The target was a nuclear transport factor 2 family protein from Bacteroidota, and the sequence used may be a single domain of it.

Target sequence: MTKTEIAKAFSNGEFELTFQYLADNVLWTVVGENYFDCKKAVMNNCEQVSSYFKSVTTNFKMTNMIADNNLVAVCGTAEFIRDDKKANFVSACDVYEFNGNNKLQTITSYCIQEKNRISE

The site spanned a helical stretch from Asn44 to Ser55 and neighbouring strands bearing Val30, Glu33 to Phe36, Val90 and Gln113. The binder was a 116-residue nanobody, numbered sequentially along its chain rather than by an antibody scheme.

Starting design: QVQLVESGGGLVQPRGSLRLSCAASGFTLSQYGMSWYRQAPGKEREMVSTILASFGLTNYSDSVKGRFTISRDNAKNTVYLHMNSLKPEDTAVYYCNALPSSDIPWGQGTQVTVSS

In silico complex, binder last:
Amino acid sequence: MTKTEIAKAFSNGEFELTFQYLADNVLWTVVGENYFDCKKAVMNNCEQVSSYFKSVTTNFKMTNMIADNNLVAVCGTAEFIRDDKKANFVSACDVYEFNGNNKLQTITSYCIQEKNRISE
Amino acid sequence: QVQLVESGGGLVQPRGSLRLSCAASGFTLSQYGMSWYRQAPGKEREMVSTILASFGLTNYSDSVKGRFTISRDNAKNTVYLHMNSLKPEDTAVYYCNALPSSDIPWGQGTQVTVSS
Repeated sequence: MTKTEIAKAFSNGEFELTFQYLADNVLWTVVGENYFDCKKAVMNNCEQVSSYFKSVTTNFKMTNMIADNNLVAVCGTAEFIRDDKKANFVSACDVYEFNGNNKLQTITSYCIQEKNRISE
Repeated sequence: QVQLVESGGGLVQPRGSLRLSCAASGFTLSQYGMSWYRQAPGKEREMVSTILASFGLTNYSDSVKGRFTISRDNAKNTVYLHMNSLKPEDTAVYYCNALPSSDIPWGQGTQVTVSS
């Protein structure tokens, strides 16, 4: 897979396609929330997120992708629907840095829940 | 030693409220998705609510949706379950644990009893 294919798959919740491309010492930072240090920690969080996605209807839309050398940024939205009602709406930008071996070295996620989509 | 300690249970009247706490020691709670479970007498342990390690995403069983709220305080290494509009059917021992796979031992749980 190319750098952009790997980044898209990860942002789209297709995590298992990307596991072979994680560096052993990968760091995934969710800005303002948490971080996952090493491949095992990243894979564990991916499994939890996948379980959540299976429990609801998820509509992901990519709005922009910018790639330059070893960096890829993927911007988009995710809409989560439970029992035919909107449960959550998230705007996100994920920034991926690849190392010299075409492995994901860092993942930085900026995720914002939109309150005005839940209540006004 | 890795440990989870649940607290905050008690006897409460119907429509009452309680806040349960799950304090973790020996590991960093923030690195895990956390779930609350409950077990009523003679029943299997069932999932009540889940909070992911990140993204602020939560899930609830149909039986508690709209009444219970899960939250976490990573600075205190603690997960909470705010229970409102309690019913006699909510009577159970409540446990927390990590998912999907965890070597973390179950705690003793905390008893919630809603009078009928």

All structures and binding effects here were computed, and none was measured. Each mutant was built on the baseline, the best design up to that point, and compared with it. The starting design had no reliably modelled position on the target.

With F55I in CDR2 and P100G in CDR3, affinity was predicted to decrease. Isoleucine branches near the backbone and glycine loosens a loop that proline stiffens, but neither design docked reliably, so contacts could not explain the drop. Both edits were discarded.

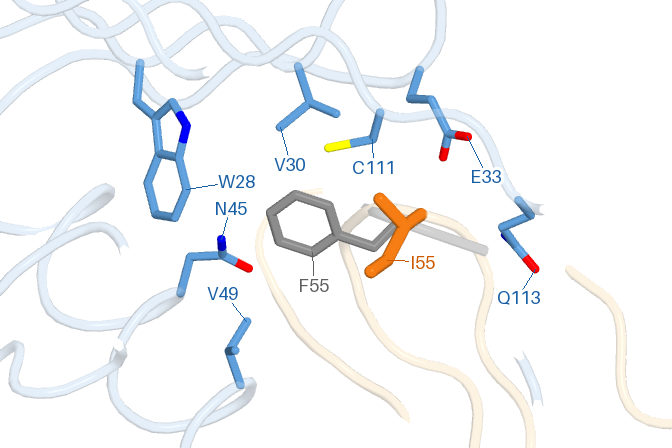
F55I near target Val30, Glu33 and Cys111, with the old side chain gray, the new one orange and target residues blue, as in all close-ups. The close-ups each come from a single predicted structure, whose polar contacts are dashed; the text follows the consensus of the predictions, so the two can differ.

With S54N and L57F in CDR2, the target was expected to be held about as tightly. A defined pose did appear: binder Asn54 lay against target Val30 and Phe36 and hydrogen-bonded to Asn45, while binder Phe57 met target Tyr52, Phe80, Asn88, Val90 and Gln113. These contacts brought no clear gain, and the baseline stood.

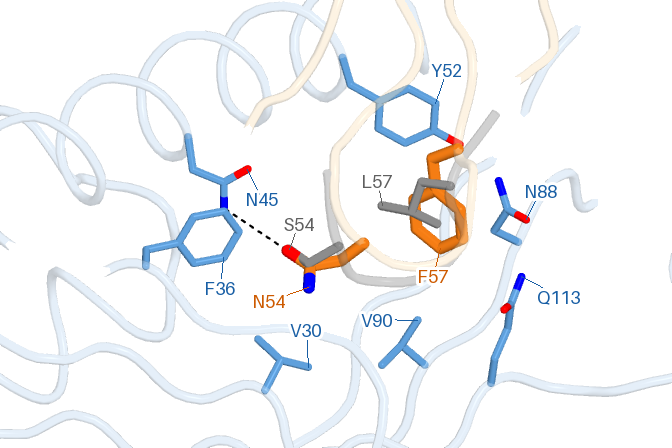
S54N and L57F with target Val30, Phe36, Asn45 and Tyr52.

The modelled interface after N59P in CDR2 and L99T in CDR3 was plausibly less stable. Proline removes a backbone hydrogen-bond donor and threonine offers less nonpolar surface than leucine, but with no dependable pose the cause remained open. Neither edit was kept.

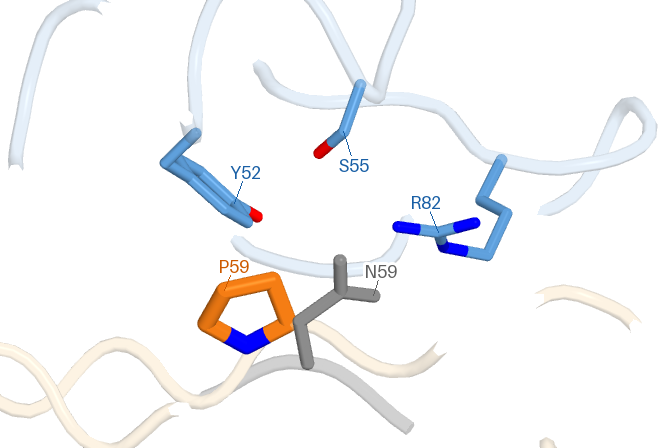
N59P with target Tyr52, Ser55 and Arg82.

L57G in CDR2 gave a likely poorer binder than the baseline and was dropped. The placement stayed uncertain, though removing the side chain may have cost nonpolar surface or made the loop too flexible.

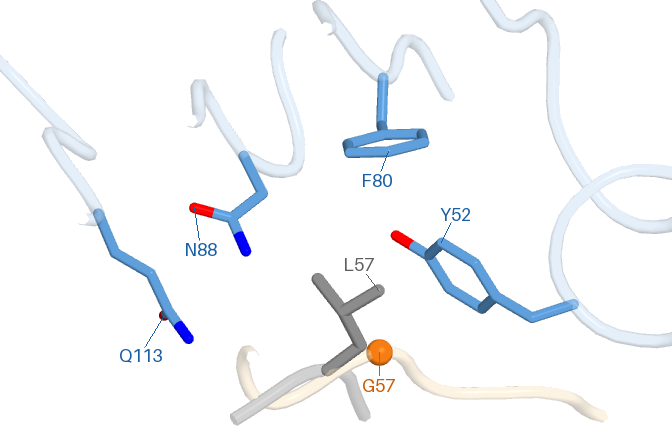
L57G with target Tyr52, Phe80 and Asn88.

With P100K in CDR3, predicted affinity stayed roughly put. A flexible, positive side chain replaced the proline ring without settling the binder on the target, and the starting design remained the baseline.

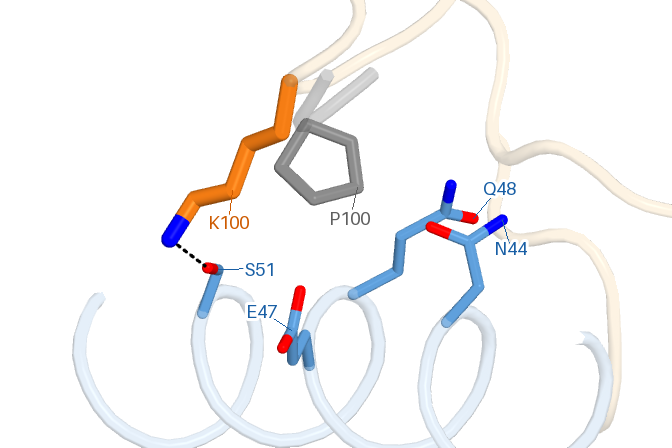
P100K with target Asn44, Glu47 and Gln48.

With F55L in CDR2, the target was predicted to be held more tightly. The previously unsettled binder now took up a defined pose. Its Leu55 backbone hydrogen-bonded to target Glu33 and Gln113, and the side chain rested against Glu33, Val90 and Cys111. Leucine, smaller and more pliable than phenylalanine, may have fitted this partly nonpolar strand surface better. This mutant became the baseline.

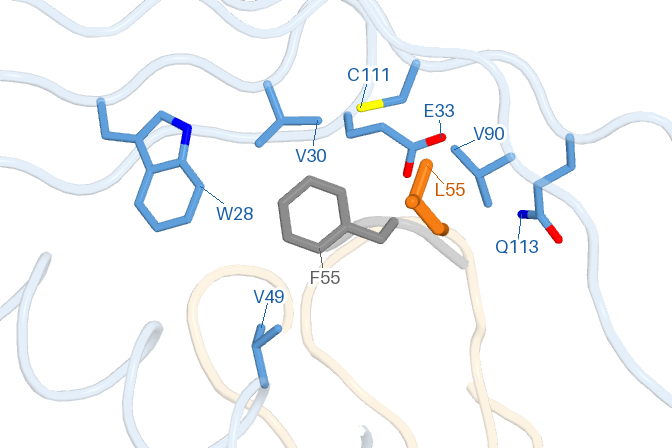
F55L with target Glu33, Val90, Cys111 and Gln113.

After S54N and L55E in CDR2, the computed interface was far less stable. Binder Ser54 had touched target Val30 and binder Leu55 had been seated on the strands, but the mutant lost its defined pose. As S54N had been tolerated alongside L57F, glutamate was the likelier cause, putting a negative charge beside target Glu33 and nonpolar Val90. The pair was rejected.

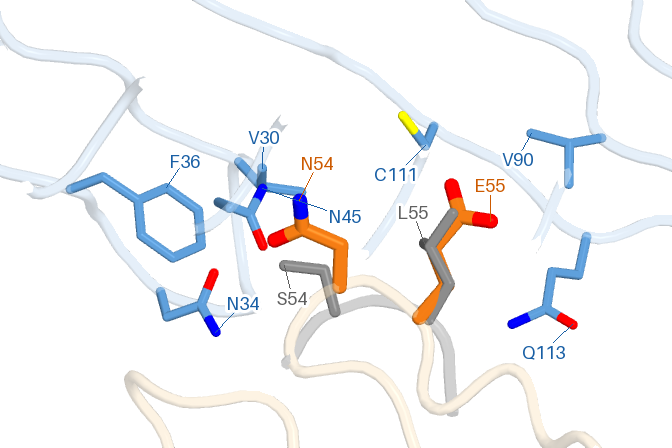
S54N and L55E laid onto the earlier design's pose, with target Val30, Phe36, Val90 and Gln113.

S30R in CDR1 with S54I in CDR2 made a likely better binder. Binder Arg30 kept serine's backbone hydrogen bond to target Asn34, lay along that residue and added a bond to the Glu33 backbone. At binder position 54, serine had met only target Val30, whereas isoleucine also reached Phe36 and Val49, a nonpolar patch suited to its hydrocarbon side chain.

Elsewhere, binder Gln31 bonded to the target's Tyr35 backbone, binder Leu55 left target Val90, and binder Lys65 came near the like-charged target Arg82. Both edits entered the baseline, although this comparison could not divide the credit.

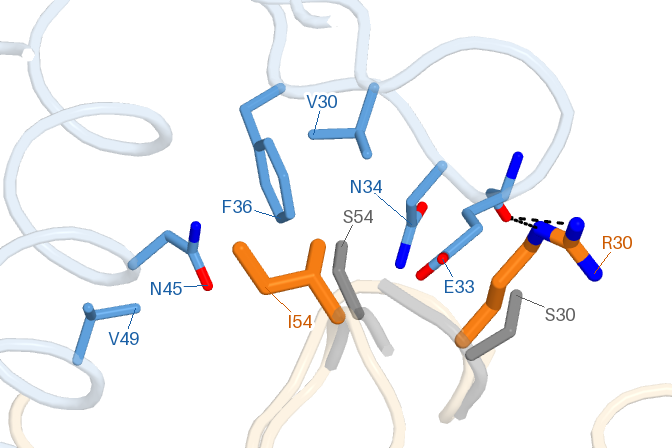
S30R and S54I with target Val30, Glu33, Asn34, Phe36 and Val49.

With L57Y in CDR2, affinity was expected to change little. Tyrosine covered the same target residues as leucine, Tyr52, Phe80 and Asn88, while binder Asn59 lost its hydrogen bond to target Ser55. The ring seemed to be accommodated without adding anything, so leucine stayed.

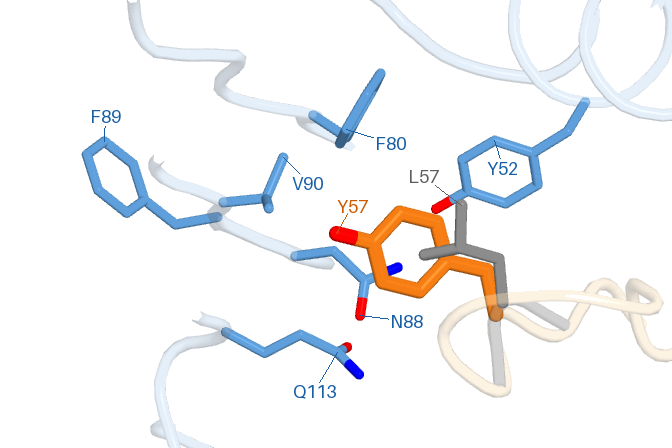
L57Y with target Tyr52, Phe80 and Asn88.

With L55D in CDR2 and L99F in CDR3, the predicted hold on the target was far weaker. No reliable pose remained to support binder Leu55's former contacts with target Glu33, Cys111 and Gln113, or binder Leu99's backbone bond to target Gln48. The result echoed the glutamate mutant and suggested that an acid was unwelcome near target Glu33, though L99F was not tested separately. The baseline was unchanged.

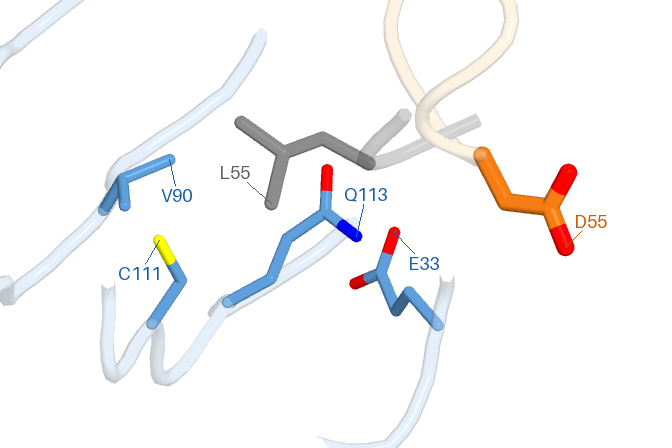
L55D laid onto the earlier design's pose, with target Glu33, Val90, Cys111 and Gln113.

The interface after the reversions R30S and L55F was modelled as less stable. Binder Ser30 retained only the backbone bond to target Asn34. Binder Phe55 still touched target Cys111 and bonded to Glu33 but lost the bond to Gln113, and binder Ile54 picked up target Trp28. The bulkier ring may have displaced the loop, consistent with leucine's earlier advantage. Neither reversion was adopted.

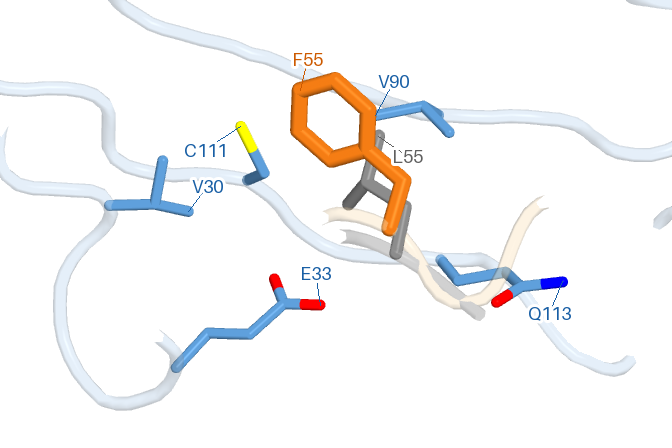
L55F with target Glu33, Val90, Cys111 and Gln113.

R30L in CDR1 left the binder likely on par with the baseline. Leucine preserved the packing and backbone bond at target Asn34 but gave up arginine's bond to the Glu33 backbone, and binder Leu57 slipped off target Phe80. Arginine's charge and extra bond therefore seemed dispensable, though Arg30 stayed in the baseline.

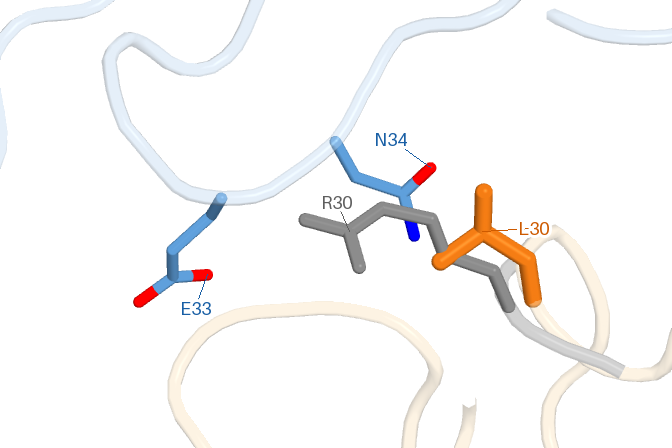
R30L with target Glu33 and Asn34.

With Y32L in CDR1 and L99F in CDR3, computed affinity increased. Binder position 32 only grazed the target, at Gln48 as tyrosine and at Asn44 and Gln48 as leucine. Binder Phe99 traded leucine's backbone bond to target Gln48 for packing against Ser51.

The backbones of binder Gln31 and Ala53 now hydrogen-bonded to target Gln48, while binder Leu55 and Leu57 lost contact with target Cys111 and Phe80, respectively. The gain may thus have come from the loops resettling around Gln48. Both edits were carried forward, and the tolerance of Phe99 pointed further to L55D as the cause of the earlier collapse.

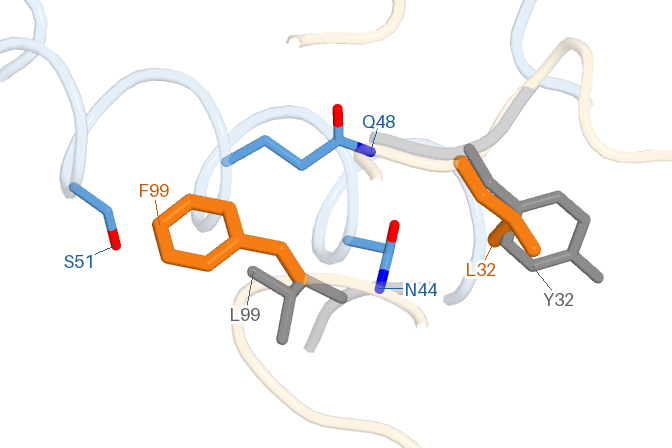
Y32L and L99F with target Asn44, Gln48 and Ser51.

With L32Y in CDR1 and P100G in CDR3, the target was predicted to be held more weakly. Binder Tyr32 skimmed the surface as leucine had, but Gly100 lost proline's packing on target Glu47 and Gln48. Binder Gln31 and Ala53 gave up their bonds to target Gln48, which engaged binder Phe99 instead, and binder Leu55 returned to target Cys111. A looser CDR3 or the restored tyrosine could have caused this shift, and neither was kept.

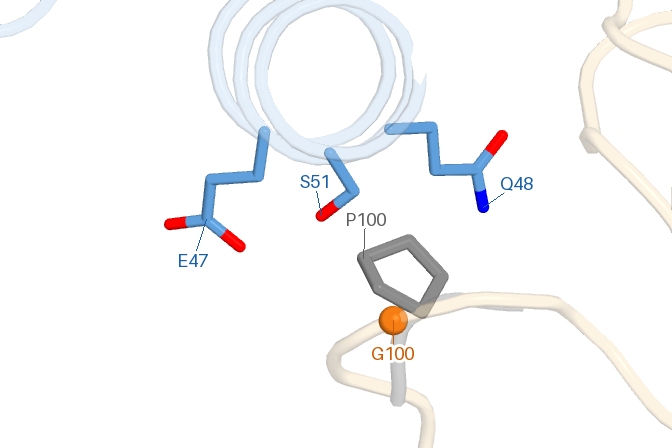
P100G with target Glu47, Gln48 and Ser51.

After I54S in CDR2 and P100L in CDR3, the modelled interface was much less stable. Binder Ser54 merely brushed the patch that isoleucine had covered, whereas Leu100 retained proline's contacts with target Glu47 and Gln48. The backbone bonds from binder Gln31 and Ala53 to target Gln48 disappeared, as did that from binder Thr58 to target Arg82. Added packing by binder Leu55 and Phe99 did not compensate. Uncovering the patch was a plausible cause, perhaps compounded by losing proline's rigidity, and the mutant was set aside.

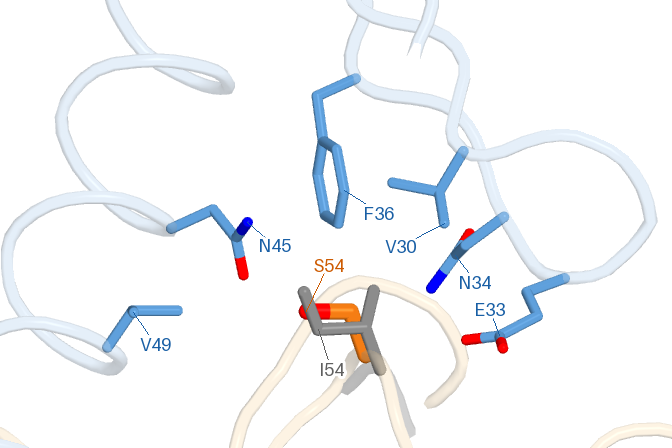
I54S with target Val30, Phe36, Asn45 and Val49.

I54S in CDR2 with F99N in CDR3 gave a likely poorer binder. Binder Ser54 again made only glancing contact. Binder Asn99 exchanged the packing on target Ser51 for hydrogen bonds to Glu47 and Gln48, and binder Ser101 also bonded to target Glu47. However, binder Pro100 left target Glu47, and binder Gln31 and Ala53 again lost their bonds to target Gln48. The new polar contacts apparently could not make up for these losses, so the baseline stood.

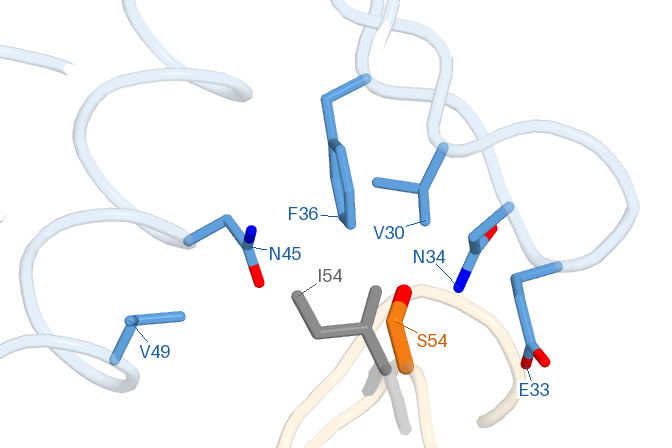
I54S with target Val30, Glu33, Asn34 and Phe36.

The best design overall carried S30R, Y32L, S54I, F55L and L99F. It was predicted to bind far better than the start, with moderate confidence in its modelled interface.

Final design: QVQLVESGGGLVQPRGSLRLSCAASGFTLRQLGMSWYRQAPGKEREMVSTILAILGLTNYSDSVKGRFTISRDNAKNTVYLHMNSLKPEDTAVYYCNAFPSSDIPWGQGTQVTVSS

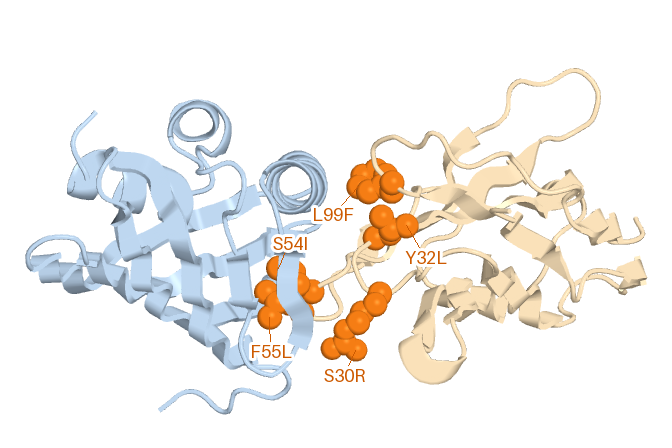
The whole final complex, with the target pale blue, the binder pale orange and side chains that differ from the start as orange spheres.

For this target, the predictions favored an interface centred on CDR2. Binder position 54 did best with a nonpolar side chain, isoleucine, over target Val30, Phe36 and Val49. Position 55 favored leucine over phenylalanine, with its backbone bonded to target Glu33 and Gln113. Position 57, against target Tyr52, accepted leucine or an aromatic ring. Binder Leu52 packed on the helix, while binder Thr58 and Asn59 supplied hydrogen bonds to target Arg82.

Outside CDR2, binder position 30 accepted arginine or leucine beside target Asn34. The combination of binder Leu32, Phe99 and Pro100 was favored, with the latter two on the helix and the backbones of binder Gln31, Gly33 and Ala53 bonded to target Gln48. The predictions argued against glycine at binder position 57 and, from paired edits, against an acid at 55, serine at 54 and glycine at 100.